The target is an AlpA family phage regulatory protein from Hyphomicrobiales.

Target sequence: MTTFLRFKDLKARGIVTNWPTLLDWIKDEGFPPGRYFGPNTRVWSDEEIDCWTASRPLARSESEAA

Starting minibinder sequence: SNILDKLLNSGLSDYQIFERIIIHVTKFMKKERASSKTVNKFNSLVDKYIDLFEKYSEAGKSGSPVLMSFISDLKRFLKDNGLAAFLSLQ

Predicted complex (target, then binder):
């Protein structure tokens, strides 16, 4: 079952705290652009959010290893 | 013409115009090194209007009144926070 999420759902999951940051991530960080269910509603599938989250770099000391 | 006039004549939906305005204002506030307090006020304004767009969409209503109200509140926010120069940008 695919769940479609709105911005408020992304906030509730702790993924992002404000809309301008999300728009920057769509522009610069490969965050999925989602889709418009109507002219005034933007949504994302659970699956594409999970895929993007899994693609994020791990928070480790790469600068220490280099 | 300024950024707001260009967007209003762009053929984009009301919600897409709303999104583009946010991108431009965010970029402008970064350039102007706006304080975190100012950025938080903007974020709160945006959150209010996201909720309104969703409510109007669920009711089958046009987003045009929501967009116009946002622009009115945005102009007040910009003036109150020393960012009125945004309104003159091309």
């Amino acid at each position: 079952m695919t769940t479609f999420l709105r911005f408020k759902d992304l906030k509730a999951r702790g993924i992002v705290t404000n809309w301008p940051t999300l728009l920057d991530w769509i522009k610069d960080e490969g965050f999925p652009p989602g889709r418009y269910f109507g002219p005034n509603t933007r949504v994302w599938s659970d699956e594409e959010i999970d895929c993007w989250t899994a693609s994020r770099p791990l928070a480790r000391s790469e600068s220490e290893a280099a | 013409s300024n950024i707001l006039d260009k967007l209003l004549n762009s053929g984009l939906s009301d919600y897409q115009i709303f999104e583009r305005i946010i991108i431009h204002v965010t970029k402008f506030m970064k350039k102007e090194r706006a304080s975190s307090k100012t950025v938080n006020k903007f974020n709160s304004l945006v959150d209010k209007y996201i909720d309104l767009f969703e409510k109007y969409s669920e009711a089958g209503k046009s987003g045009s009144p929501v967009l116009m109200s946002f622009i009115s509140d945005l102009k007040r926010f910009l003036k109150d926070n020393g960012l009125a120069a945004f309104l003159s940008l091309q």

All structures here are modelled, and the binding effects are estimates that no experiment has tested.

Changing the binder's Y to L at position 15 and E to D at position 58 would impair recognition of the target. True? Not true; predicted recognition improves greatly, and this mutant becomes the parent sequence, the base for further edits. In helix 2, Y15 lies against the target's Y36 and N40, while L15 also reaches T41 and R42. In helix 3, either acid at position 58 pairs with target R6. The smaller leucine may fit more snugly, but neither edit can be credited alone.

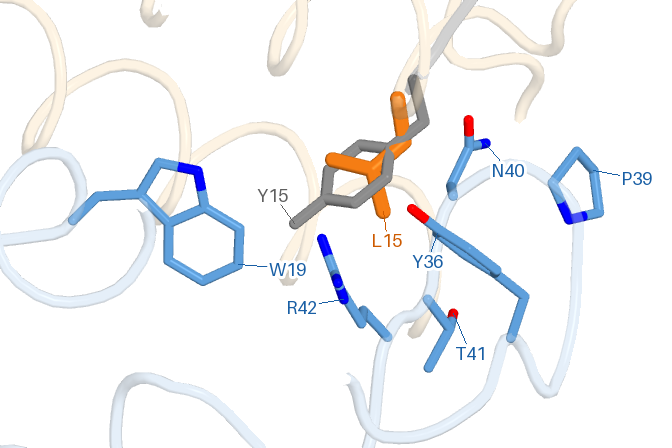
Y to L at position 15, with the old side chain in grey, the new in orange, and target residues including Y36, N40, T41 and R42 in blue. Here and below, any dashes link polar atoms that lie close in one sampled model; some don't hold up in repeat predictions, and the text doesn't count them.

Would one anticipate weaker binding than the parent sequence's with D to N at position 47? No; much better binding is predicted, and the edit is kept. In helix 3, D47 touches target N18 and hydrogen-bonds to the backbone of target W19. N47 keeps that bond and adds others to the target's N18 and T17 backbone, probably because an amide can donate hydrogen bonds as well as accept them. Binder D51 also gains a salt bridge to target K11.

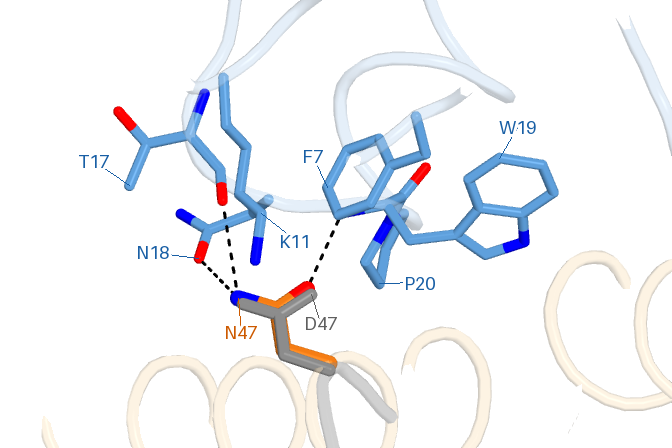
D to N at position 47, near target T17, N18 and W19.

Does G to L at position 63 favour binding or disfavour it? Disfavours it, by prediction, so glycine stays. This helix 4 position goes from grazing target N40 to resting against it, and binder D14 and L15 gain backbone hydrogen bonds to that residue. These added contacts do not explain the decline.

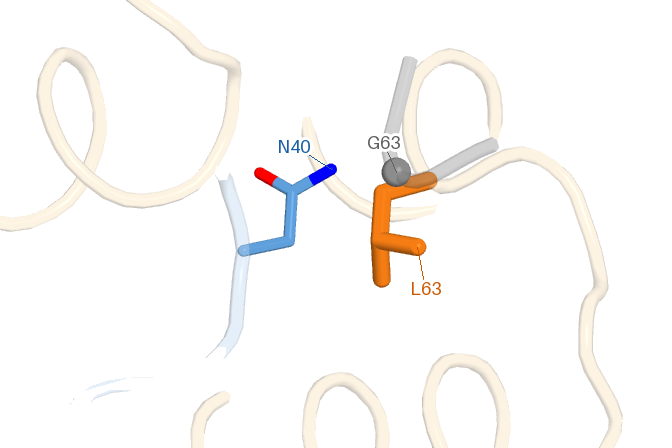
G to L at position 63, beside target N40.

Briefly: K to R at position 61 and binding? No appreciable effect is predicted, and lysine stays. Both positively charged residues only brush target N40 from a loop, so the exchange seems to alter little at the interface.

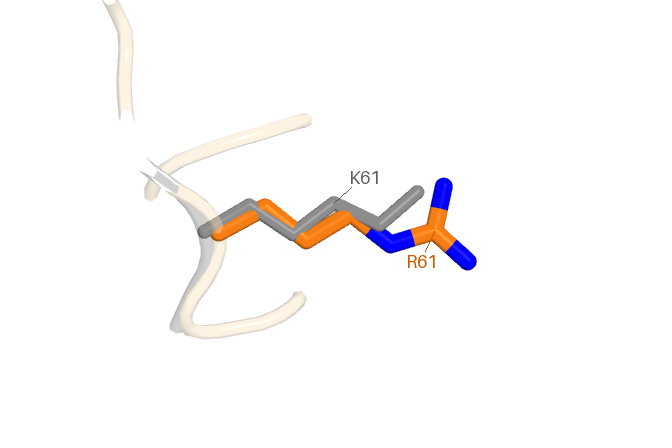
K to R at position 61, with no target residue near enough to show.

Can a mutant with E to Q at position 54 out-bind the parent sequence? No, it is predicted to fall far short and is dropped. In helix 3, E54 lies against target R6 and hydrogen-bonds to the backbone of target F7, whereas Q54 merely skims the target's R6, F7 and K8. A negative charge probably suits this positively charged stretch better than a neutral amide does.

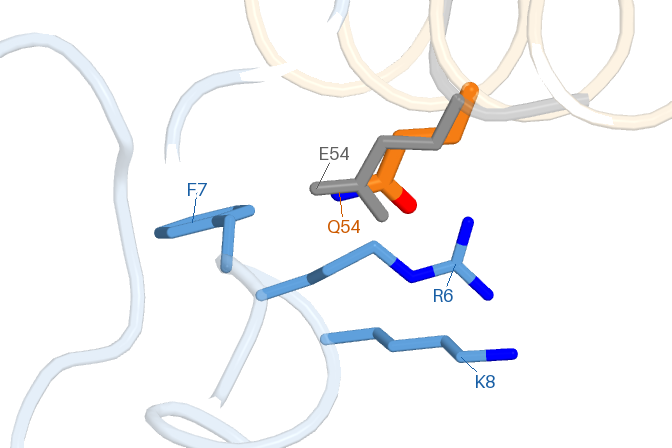
E to Q at position 54, with target R6, F7 and K8.

Should I expect N to V at position 43 to boost binding? No, expect a steep decline; asparagine stays. Either residue in helix 3 touches target N18. However, the mutant loses the salt bridge from binder K30 to target D24 and the contact of binder F42 with target P20, while binder L15 gains contact with target R42. The branched, nonpolar valine may shift how the helices sit.

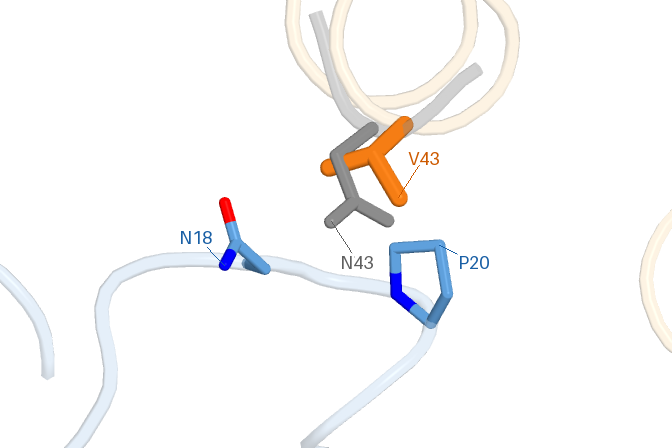
N to V at position 43, near target N18 and P20.

Changing I to M at position 22 would impair recognition of the target. True? True; predicted recognition is severely impaired, so isoleucine remains. From helix 2, I22 meets the target's P20 and L23, and M22 reaches W19 as well. Yet binder K30 loses its salt bridge to target D24, binder F42 leaves target P20, and binder N47 loses its bond to the target's T17 backbone. The longer side chain may displace its neighbours.

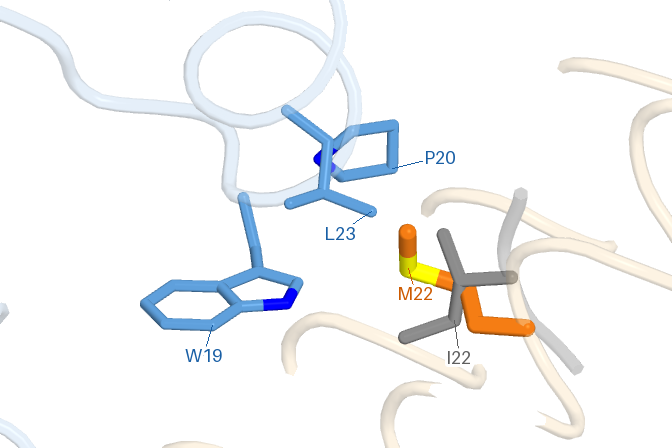
I to M at position 22, with target W19, P20 and L23.

Would one anticipate that V to S at position 46 weakens binding? No; better binding is predicted, and the edit joins the parent sequence. Serine in helix 3 keeps valine's contacts with target W19 and P20, while binder F18 now meets target W19 and binder I23 meets target L23. A smaller side chain may let helix 2 settle closer.

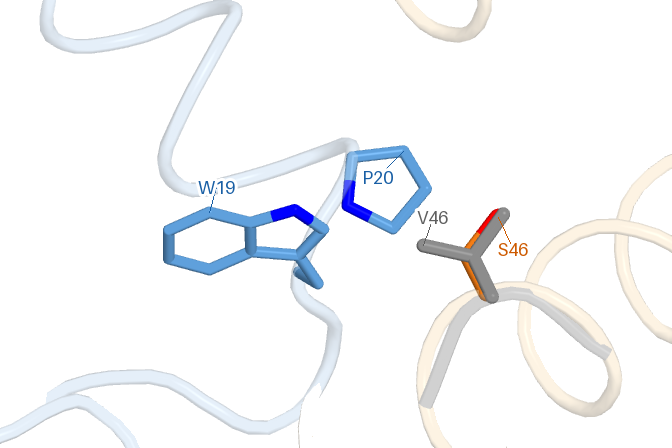
V to S at position 46, beside target W19 and P20.

Does G to A at position 63 favour binding or disfavour it? Neither, the prediction suggests, and glycine stays. Alanine makes fuller contact with target N40, and binder L15 gains a backbone hydrogen bond there, but binder F53 and K61 lose their interactions with it. Binder E54 adds contact with target K8. The gains and losses may cancel.

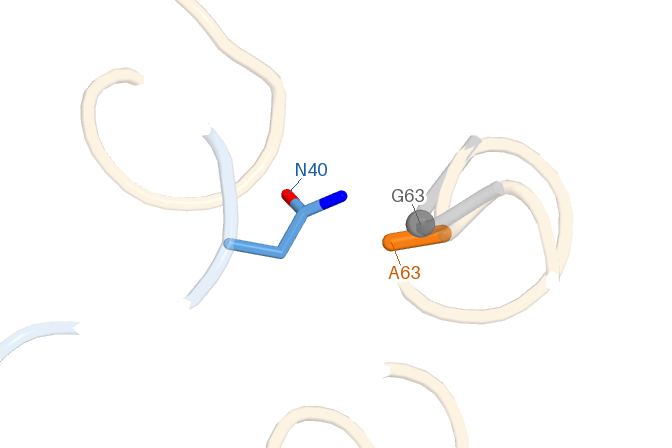
G to A at position 63, beside target N40.

Briefly: I to F at position 50 and binding? Impairs it in the model, so isoleucine stays. Both side chains reach from helix 3 to the target's F7 and W19, but the mutant loses the backbone hydrogen bond between binder K61 and target N40. The rigid ring may be too bulky for this aromatic patch.

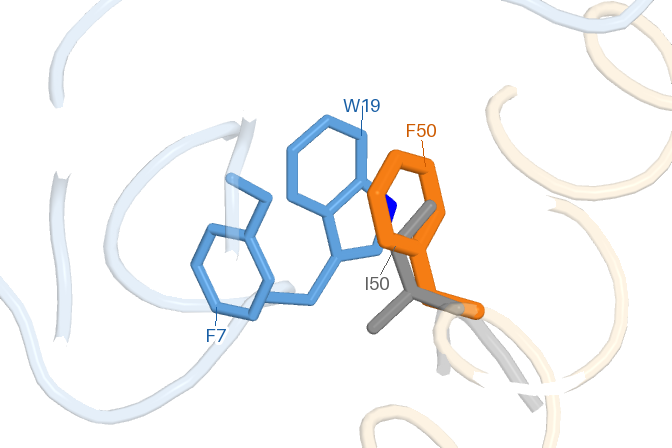
I to F at position 50, with target F7 and W19.

Can a mutant with H to K at position 24 out-bind the parent sequence? No, a tie is predicted, and histidine remains. Neither residue at this helix 2 position makes lasting contact with the target, which probably explains the tolerance.

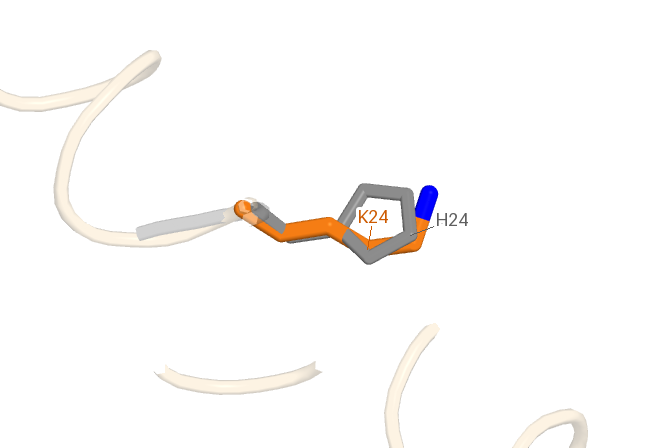
H to K at position 24, with no target residue close enough to appear.

Should I expect I to Q at position 23 to boost binding? No, expect essentially no change; the edit is not kept. The binder's I23, in helix 2, touches the target's L23, whereas glutamine finds no steady partner. This hydrophobic contact appears dispensable.

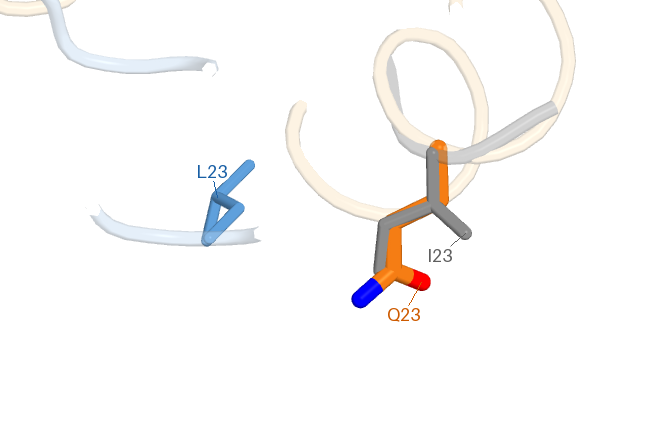
I to Q at binder position 23, near target L23.

Changing E to M at position 19 would impair recognition of the target. True? True, poorer recognition is predicted, and glutamate stays. Methionine in helix 2 preserves contact with the target's W19, L23, Y36 and R42, but gives up the hydrogen bond to Y36 and the salt bridge to R42. Other contacts around target Y36 and N40 also shift. Filling the space without the charge seems insufficient.

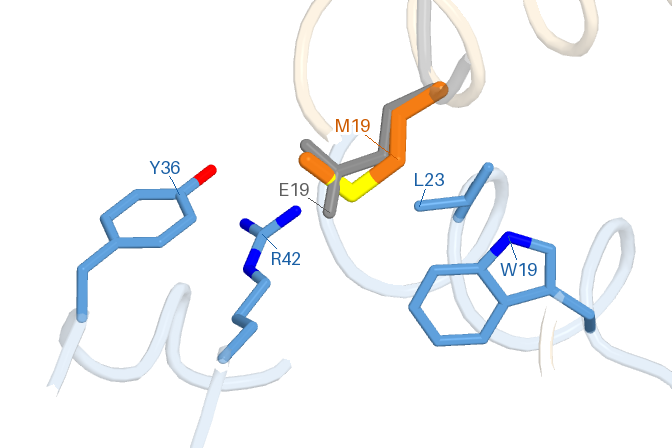
E to M at position 19, among target W19, L23, Y36 and R42.

Would one anticipate lower predicted affinity than the parent sequence's for a mutant with E to D at position 19? No, comparable binding is predicted, and glutamate is retained. The shorter aspartate loses target Y36 but hydrogen-bonds to target W19 and keeps the salt bridge to target R42. Set beside the methionine result, this suggests that charge matters more here than length.

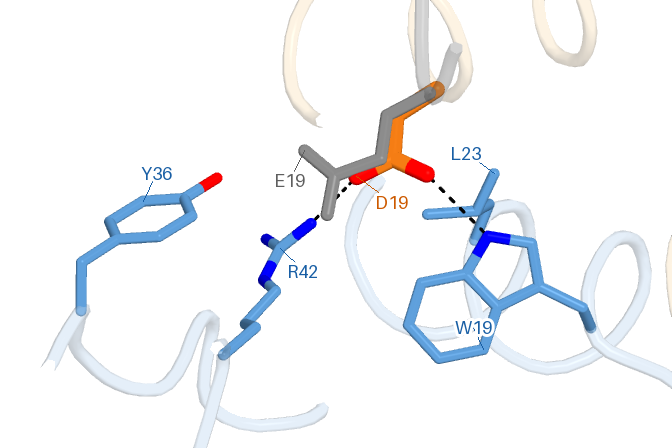
E to D at position 19, among target W19, L23, Y36 and R42.

Do N to D at position 47 and E to Q at position 54 together favour binding or disfavour it? They are predicted to disfavour it, and neither is kept. D47 touches the target's F7 and N18 and still bonds to its W19 backbone, but loses the hydrogen bonds to T17 and N18. Q54 loses those to the target's F7 and K8 backbone, and binder D51 no longer pairs with target K11. The earlier single edits suggest that both changes contribute.

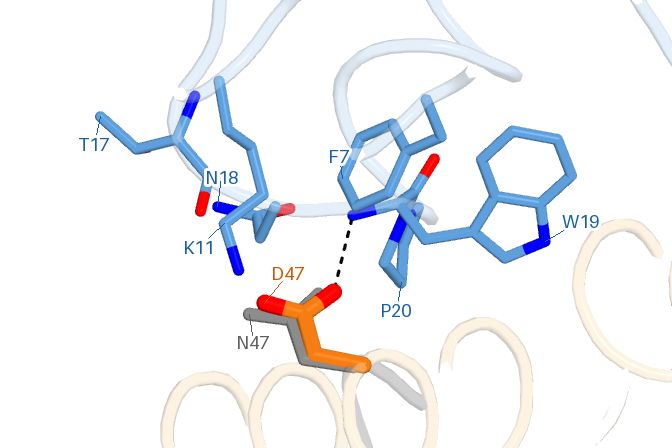
N to D at position 47, near target F7, T17, N18 and W19.

Briefly: T to R at position 26 with N to V at position 47, and binding? The pair impairs predicted binding and is dropped. In helix 2, T26 only grazes target P20 and D24, while R26 rests on the first and forms a salt bridge with the second. Binder F42 and K30, however, lose those same partners. V47 touches target N18, but its side chain cannot make asparagine's hydrogen bonds. That loss is a plausible cause, though neither edit is tested alone.

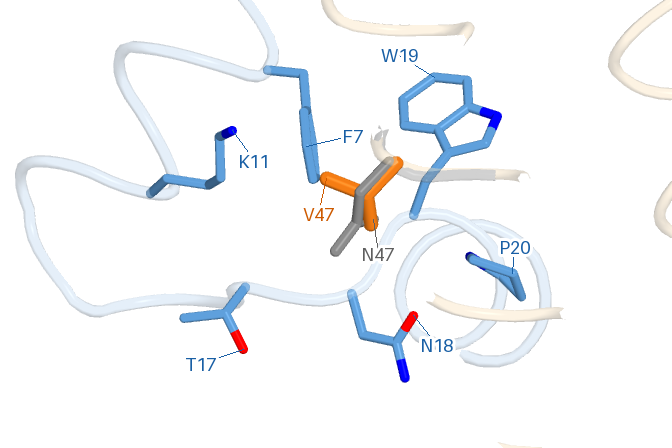
N to V at position 47, near target T17, N18 and W19.

The best design overall carries Y to L at position 15, V to S at position 46, D to N at position 47 and E to D at position 58. Its interface is confidently modelled, and it is predicted to bind far better than the starting design.

Final sequence: SNILDKLLNSGLSDLQIFERIIIHVTKFMKKERASSKTVNKFNSLSNKYIDLFEKYSDAGKSGSPVLMSFISDLKRFLKDNGLAAFLSLQ

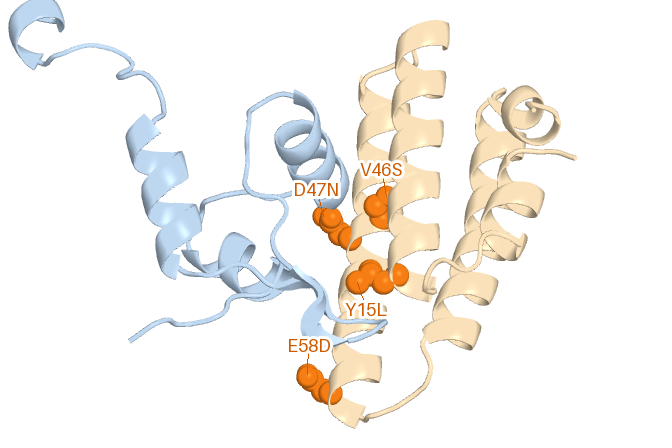
The final complex, with the target in pale blue, the binder in pale orange and the changed side chains as orange spheres.

Against this target, the predictions favour an interface carried by binder helices 2 and 3. They favour an amide at position 47 for hydrogen bonds to the target's T17 through W19, glutamate at 54 beside its R6 through K8, and either acid at 19 opposite its R42. Around target F7, W19 and P20, they prefer a small serine at 46 and isoleucines at 22 and 50. Asparagine suits position 43, and binder L15 and D58 are supported as a pair.

Binder positions 23, 24 and 61 tolerate the edits tried, and position 63 accepts alanine. The predictions argue against neutralizing 19 or 54, replacing the asparagines at 43 or 47, and introducing methionine at 22, phenylalanine at 50 or leucine at 63, even where the new side chain touches more of the target.